# Mutating a minibinder against a DksA/TraR zinc finger protein

The target is a bacterial zinc finger DksA/TraR C4-type domain-containing protein.

Target sequence: MSATEPTPTRLPSPAFRLLLDEAAATRQDQLASLSVAPGDEVAAAQRAALLQTLADIAAARRRLDGHGFGTCLRCRRPIAPERLEFRPWSATCVGCAGR

Starting binder sequence: SGAIRKELDRIFPMLAGLDPEEAARLRKALQRLGRDIEEDPEETRRELAEAEKQEDPGSPNGPFIAAIRRSLRRELDKLLA

The two are predicted to dock like this:
Amino acid sequence: MSATEPTPTRLPSPAFRLLLDEAAATRQDQLASLSVAPGDEVAAAQRAALLQTLADIAAARRRLDGHGFGTCLRCRRPIAPERLEFRPWSATCVGCAGR
Amino acid sequence: SGAIRKELDRIFPMLAGLDPEEAARLRKALQRLGRDIEEDPEETRRELAEAEKQEDPGSPNGPFIAAIRRSLRRELDKLLA
Repeated sequence: MSATEPTPTRLPSPAFRLLLDEAAATRQDQLASLSVAPGDEVAAAQRAALLQTLADIAAARRRLDGHGFGTCLRCRRPIAPERLEFRPWSATCVGCAGR
Repeated sequence: SGAIRKELDRIFPMLAGLDPEEAARLRKALQRLGRDIEEDPEETRRELAEAEKQEDPGSPNGPFIAAIRRSLRRELDKLLA
């Protein structure tokens, strides 16, 4: 009797943790280099976008450490694996994003 | 003009913080916008002003893209005044 090999599953948690950590580090470096002069609405909007993305990354880290990572928060269906590979902090599937 | 080129050069590095696919699309759009400004600044100013009138809170372009569009339109207003 040959040994039964595990069925392949989604990417393991250490791989997604690495992707999330790298995404956070990149945005933290950008935020550290950012200077927002009074009246510079482009720089202010960039800062807000970076801060929002860092918050989303932190929330995804909590889901990865607990439960719910890879499940759409709005419709509860799985988030496509390729979406998580490019954007691991995704909290919604493509169908629910932008609503 | 030098002011518009300076603003574009300032904006391009800012795209690195966006979603990778969105950043790629926006980089291409800004490169085209830079060429459009050089070729026909008056028409490009009109197009940016029209886009501003149709901005929508749910727009896929979001507040960052809206801020970029307004900044470049204001620079064009100065150039063409």

All structures and binding effects here are computed, and however believable, none has been measured.

## 1. A16T/G17S

With A16T/G17S, predicted affinity is essentially unchanged. In binder helix 1, A16 only grazes target R27 and Q30, while G17 makes a backbone hydrogen bond to R27. Both new residues carry hydroxyls and hydrogen-bond to Q30, and S17 also bonds to target Q46 and rests against L50. The bond from position 17 to R27 disappears, perhaps offsetting these gains. The starting design remains the baseline.

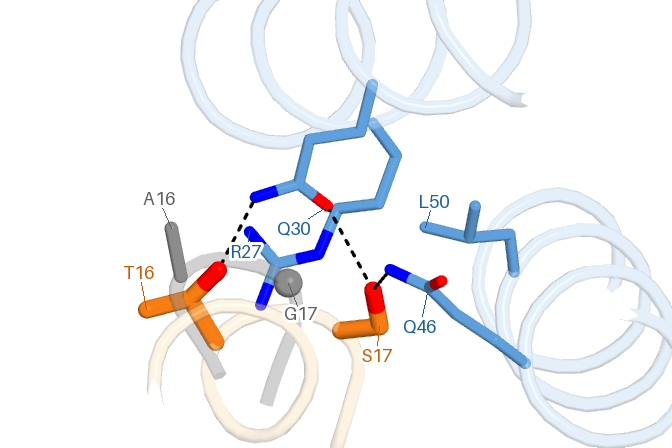
G17S and A16T near target R27, Q30, Q46 and L50, with old side chains gray, new ones orange and target residues blue. Dashes in these pictures mark polar contacts in a single prediction; the discussion ignores those that don't recur across predictions.

## 2. R25E/P63A

The R25E/P63A candidate scores above the baseline. Position 25, in binder helix 2, has no lasting target contact with either charge, and position 63, in helix 4, just brushes target A45 before and after. The gain appears nearby, where binder P60 now packs against target A49 and Q52. Replacing a rigid proline may let helix 4 settle differently, although the two mutations are not tested separately. Both are carried forward.

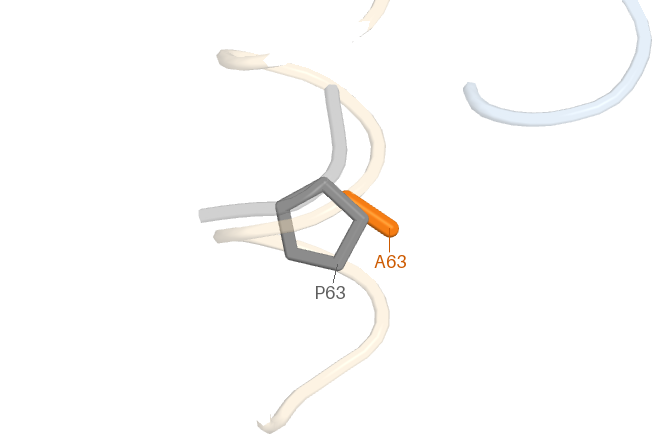
P63A on the binder, with no target residue near enough to draw.

## 3. L18F/E21H/F64Y

Predicted affinity decreases sharply with L18F/E21H/F64Y. In the baseline, binder loop residue L18 makes a backbone hydrogen bond to target R27, binder F64 in helix 4 lies against target A45 and Q46, and binder E21 has no stable partner. The candidate cannot be placed reliably, so its contacts are unknown. Extra bulk at 18 or a hydroxyl at 64 might disturb a close fit. The baseline stands.

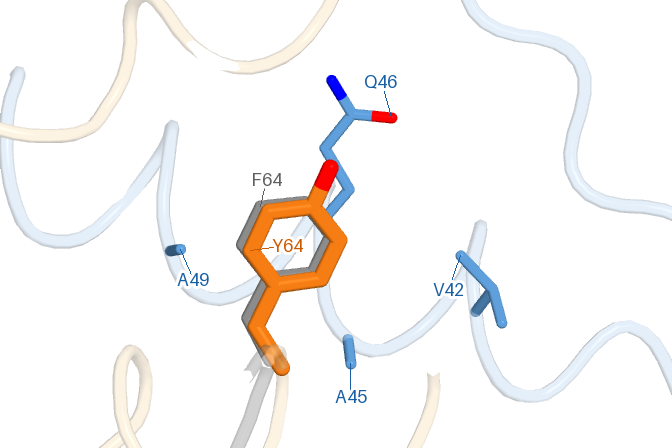
F64Y beside target V42, A45, Q46 and A49.

## 4. R10H/A16S/A67L

R10H/A16S/A67L is expected to be a much weaker binder, and it is dropped. No trustworthy complex emerges, leaving only the old contacts as clues. Binder R10 in helix 1 forms a salt bridge with target D40, which a shorter, mostly neutral histidine would struggle to keep. Binder A67 in helix 4 fits against target E41 and V42, where leucine may be too large. Either seems a likelier cause than serine at the peripheral position 16.

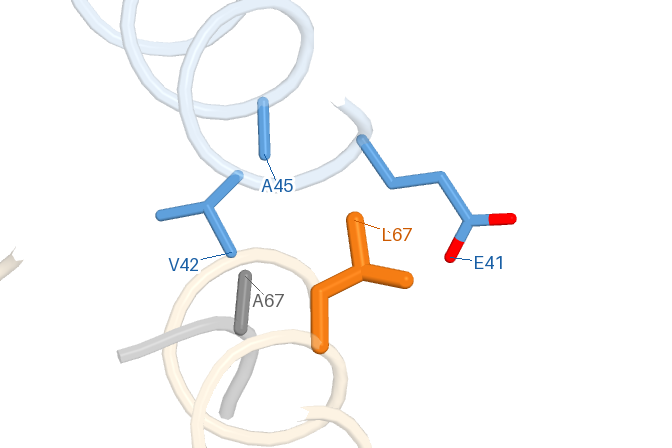
A67L with target E41, V42 and A45.

## 5. L18D/R32K/R74K

The modelled interface deteriorates greatly under L18D/R32K/R74K. Binder D18 now touches target W89, but the backbone hydrogen bonds from binder positions 17 and 18 to target R27 are both lost. New packing of binder F64 and I68 against target V42 does not compensate.

The lysines look conservative: binder K74 in helix 4 keeps the salt bridge to target E41, and position 32 in helix 2 stays out of contact. This points toward L18D without isolating it. Nothing is kept.

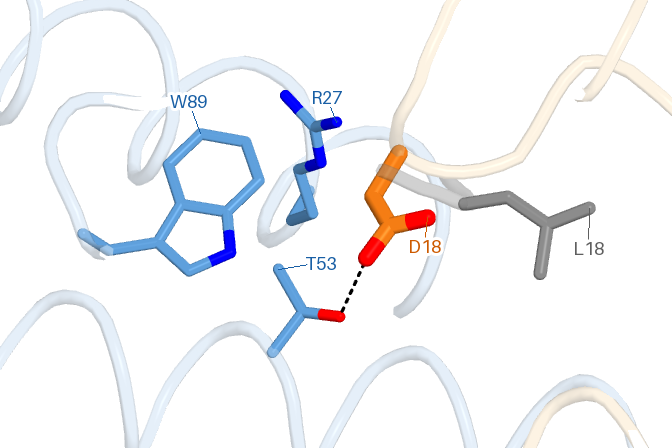
L18D among target R27, T53 and W89.

## 6. M14Q/D56L/R74A

For M14Q/D56L/R74A, the predicted effect is strongly negative. Binder M14 in helix 1 packs against target V42 and Q46. Glutamine keeps the Q46 contact and adds a hydrogen bond, but gives up V42, and a polar amide is plausibly a poor substitute for methionine beside that hydrophobic residue. Binder A74 also loses the salt bridge to target E41, while loop position 56 makes no steady contact either way. The two losses cannot be separated here, and the baseline is retained.

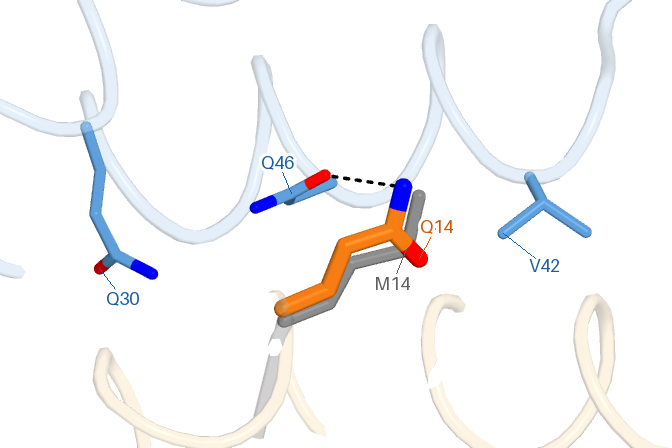
M14Q next to target Q30, V42 and Q46.

## 7. L18D/I68V/R74H

L18D/I68V/R74H scores far below the baseline and is discarded. Binder D18 trades the backbone hydrogen bond to target R27 for a salt bridge and touches W89. In helix 4, V68 packs against target V42, which I68 only skimmed, and H74 loses the link to target E41.

The whole binder shifts: G17 loses target R27, D19 loses its salt bridge to target R87, and F64 leaves target A45 while gaining V42. An attractive new charge pair can evidently come with costs across the interface.

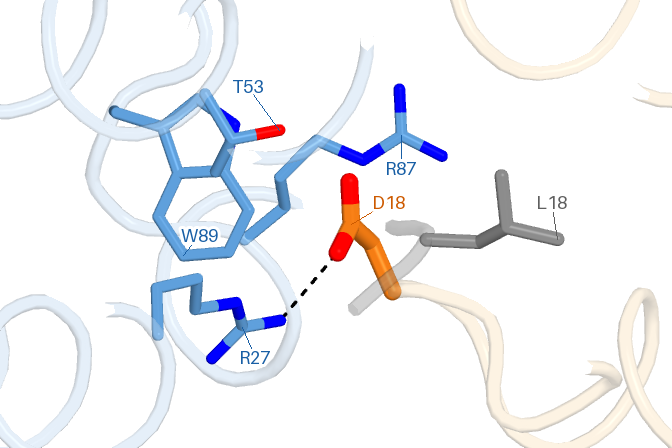
L18D with target R27, T53, R87 and W89.

## 8. L18A/P20E

With L18A/P20E, predicted affinity decreases. Binder A18 lacks the backbone hydrogen bond to target R27, and E20 in helix 2 lacks proline's packing against target F86. Binder M14 gains target A43 and binder E22 pairs with target R87, but this is not enough to replace the baseline. Alanine has the same backbone groups as leucine, so the missing bond suggests that side chains here help position the loop.

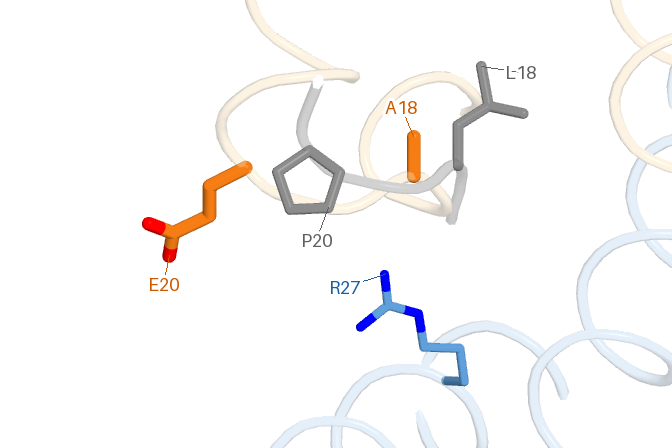
P20E and L18A near target R27, with the old binder laid onto the new pose.

## 9. A16S/G58D

The predicted effect of A16S/G58D is neutral. Binder S16 turns a glancing contact into a hydrogen bond with target Q30, loop position 58 remains without a partner, and binder F64 picks up target V42. As in candidate 1, a new bond to Q30 brings no net benefit, possibly because it merely replaces bonds to water. Neither mutation is adopted.

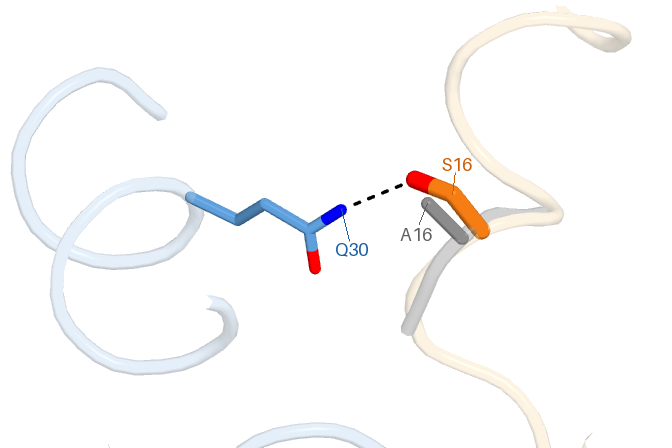
A16S beside target Q30.

## 10. E21K/R74K

E21K/R74K improves the modelled interface and becomes the baseline. In binder helix 2, E21 had no stable contact, whereas K21 lies against target F86, which binder D19 now touches too. Lysine's long hydrocarbon stem is well suited to resting on an aromatic ring. Binder K74 preserves arginine's salt bridge to target E41, so position 21 is the more plausible source of the gain, though neither mutation is tested alone.

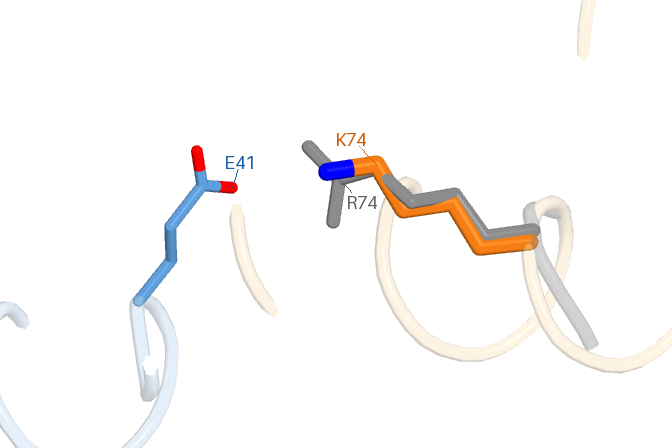
R74K and target E41.

## 11. K21R/P60I/R70Y

K21R/P60I/R70Y has a large negative predicted effect and is set aside. Its placement on the target is too uncertain to read. Three baseline contacts are at stake: binder K21 on target F86, binder P60 on target A49 and Q52, and the salt bridge from binder R70 in helix 4 to target E41. Tyrosine removes that positive charge, and isoleucine could reshape the start of helix 4, while arginine at 21 is chemically the mildest change.

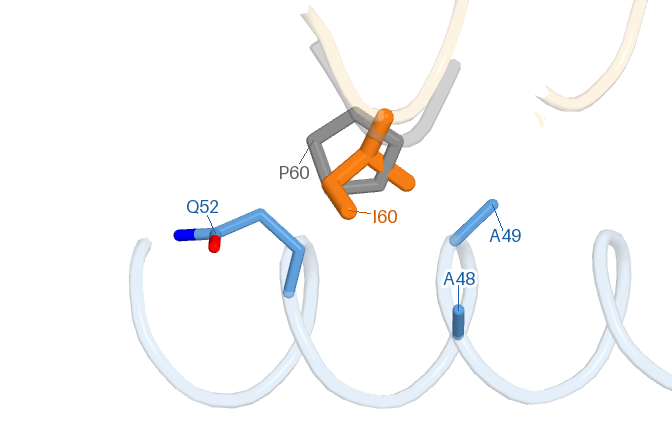
P60I near target A48, A49 and Q52.

## 12. P20M/F64N

Predicted affinity decreases steeply for P20M/F64N, and no dependable binding geometry is found. The mutations replace binder P20, which meets target F86, and binder F64, which covers target A45 and Q46. A small polar asparagine is unlikely to reproduce a phenyl ring's broad contact with a helix, and methionine lacks proline's backbone constraint. Either could matter, and the baseline is unchanged.

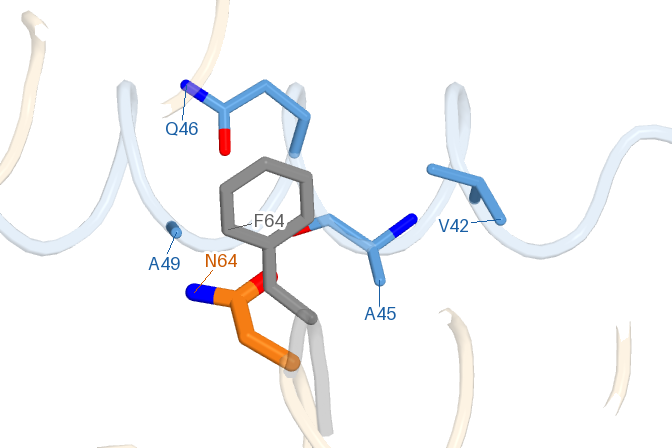
F64N facing target V42, A45, Q46 and A49.

## 13. K21I/A49L

K21I/A49L scores level with the baseline and is not kept. Binder I21 packs against target F86 as lysine does, which suggests that this contact depends more on nonpolar surface than on positive charge. The binder's own position 49, in helix 3, has no steady target contact as alanine or leucine.

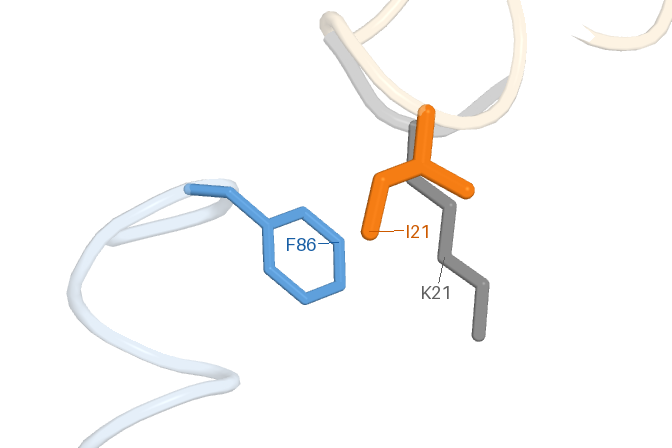
K21I alongside target F86.

## 14. G17T/S71I

The G17T/S71I candidate is expected to be a far weaker binder, and it yields no reliable complex. In the baseline, binder G17 makes backbone hydrogen bonds to target R27 and Q30, and S71 in helix 4 lightly touches target V42. Both replacements branch close to the backbone and may crowd their sites. Serine at 17 is tolerated in candidate 1, so glycine is not strictly required; the trouble could be threonine's extra methyl, the isoleucine, or both. The baseline stays.

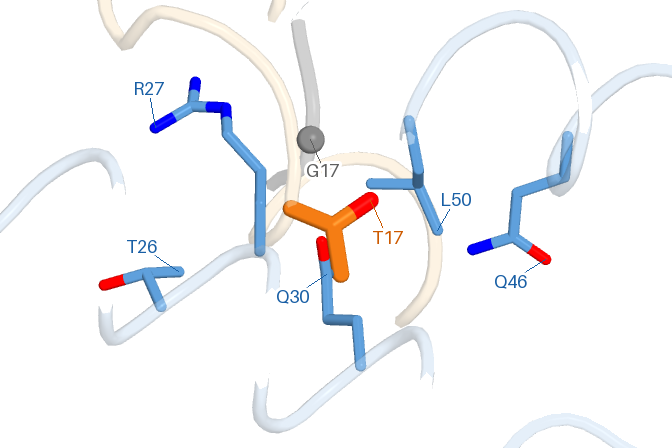
G17T among target T26, R27, Q30, Q46 and L50, with the variant laid onto the earlier design's pose.

## 15. L26A/R32K

L26A/R32K leaves predicted affinity about where it was. Both positions lie in binder helix 2, and neither engages the target consistently before or after. Binder D19 loses its packing against target F86 with no evident cost, hinting that this particular contact is minor. The mutations are not carried forward.

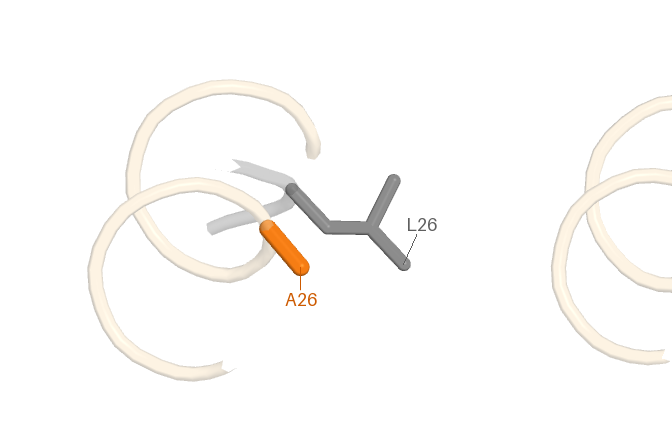
L26A on the binder, with no target residue close enough to show.

## 16. A16K/K74N

With A16K/K74N, the modelled interface is neither better nor worse, so the baseline holds. Binder K16 only skims target T26, R27 and Q30. Binder N74 loses the salt bridge to target E41, while binder E22 gains one to target R87. The new pair may compensate, or binder R70 may satisfy E41 well enough alone. Since the bridge at 74 can be spared here, M14Q and L18D become stronger suspects in candidates 6 and 7, respectively.

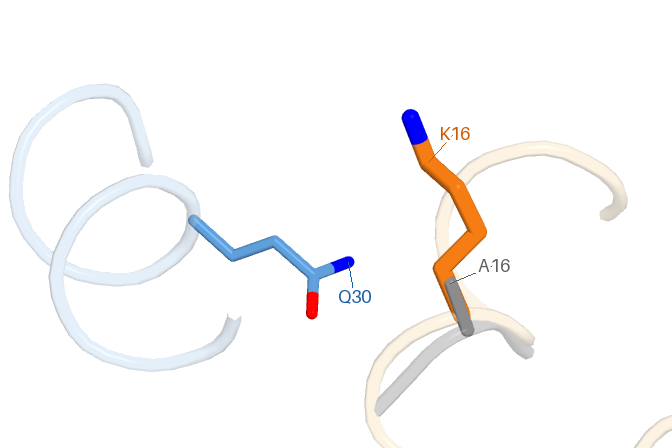
A16K near target Q30.

## 17. P20I/F64V/A67N

P20I/F64V/A67N scores far below the baseline and is rejected. Without a credible pose, the explanation must come from the old contacts. Valine at binder position 64 is hydrophobic but may be too short to cover target A45 and Q46. Asparagine at 67 puts a larger, polar group where alanine met target V42, and isoleucine replaces the proline that lay against target F86. Any of these might contribute.

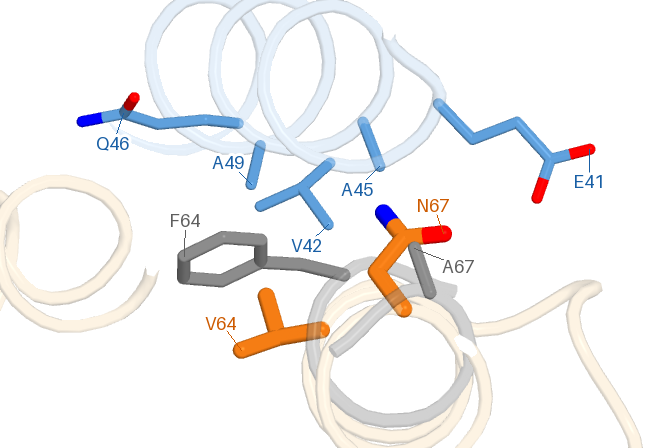
F64V and A67N with target E41, V42, A45, Q46 and A49, the variant laid onto the earlier design's pose.

## 18. D19A/N61W/F64I

The predicted effect of D19A/N61W/F64I is severely negative, and the binder's position cannot be assigned with confidence. In the baseline, binder loop residue D19 nestles against target F86, R87 and W89 and forms a salt bridge with R87, which alanine cannot do. In helix 4, tryptophan adds considerable bulk where N61 just reaches target A49 and T53, and isoleucine removes the F64 ring from target A45 and Q46. The causes remain entangled, and none of the mutations is kept.

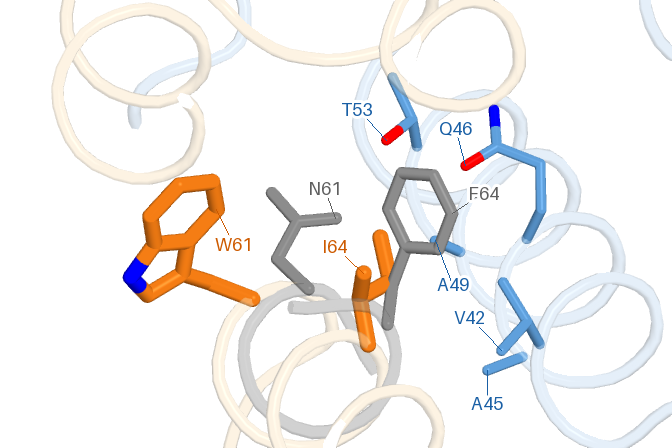
F64I and N61W beside target V42, A45, Q46, A49 and T53.

## 19. K21R/R32K/A49L

Predicted affinity increases with K21R/R32K/A49L, and all three enter the baseline. Binder R21 packs against target F86 as lysine did, while binder positions 32 and 49 still lack steady target contacts, so the contacts do not explain the gain. Arginine's flat guanidinium group may suit the aromatic ring better. That would fit the neutral results of candidates 13 and 15, which include A49L and R32K respectively, but no candidate isolates K21R.

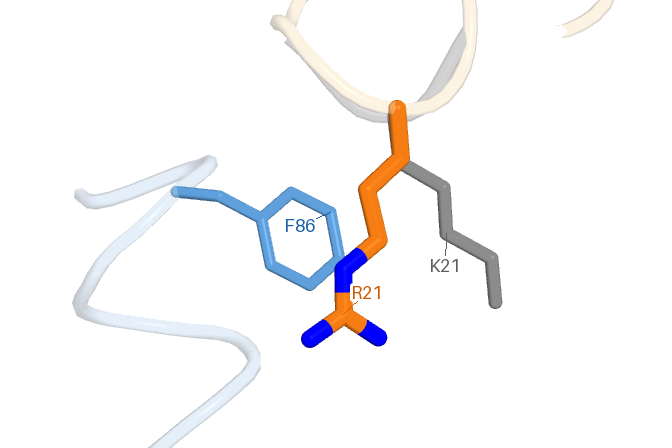
K21R next to target F86.

## The resulting design and what the target favors

Candidate 19 is the best design overall. It differs from the start by E21R/R25E/R32K/A49L/P63A/R74K, has a confidently predicted interface, and is expected to be a much stronger binder than the starting design.

Final binder sequence: SGAIRKELDRIFPMLAGLDPREAAELRKALQKLGRDIEEDPEETRRELLEAEKQEDPGSPNGAFIAAIRRSLRKELDKLLA

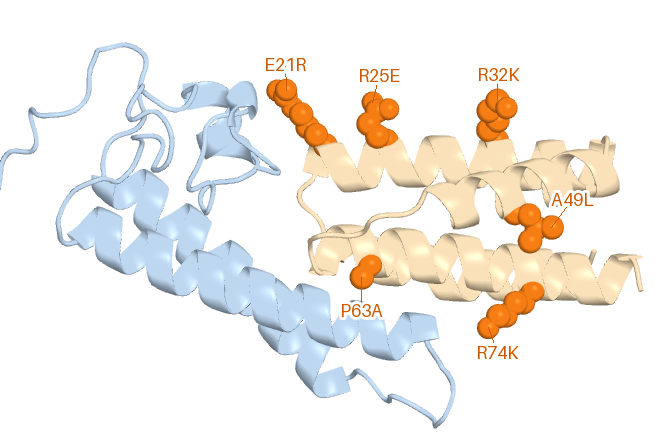
The whole final complex, with the target pale blue, the binder pale orange and side chains that differ from the start as orange spheres.

The predictions favor nonpolar packing along the target's helical stretch from E41 to Q52. On the binder, that means methionine at 14 against V42 and Q46, phenylalanine at 64 against A45 and Q46, a small alanine at 67 against E41 and V42, and proline at 60 against A49 and Q52. Every candidate that replaces one of these scores far lower, though always with other mutations present.

They also favor keeping binder G17 and L18, which make backbone hydrogen bonds to target R27, followed by an acidic D19 for target R87. Target F86 is best met by binder P20 and a side chain at 21 with ample packing surface, such as arginine, lysine or isoleucine. Positive charges at binder positions 10 and 70 complement target D40 and E41, while the additional charge at 74 appears dispensable.

The changes the predictions argue against are replacing binder L18 or F64, putting polar residues at 14 or 67, and adding bulk at 67 or jointly at 17 and 71. Extra hydrogen bonds from binder position 16 to target Q30 bring no predicted advantage. The candidates that advance keep the central packing residues intact and make their changes around them.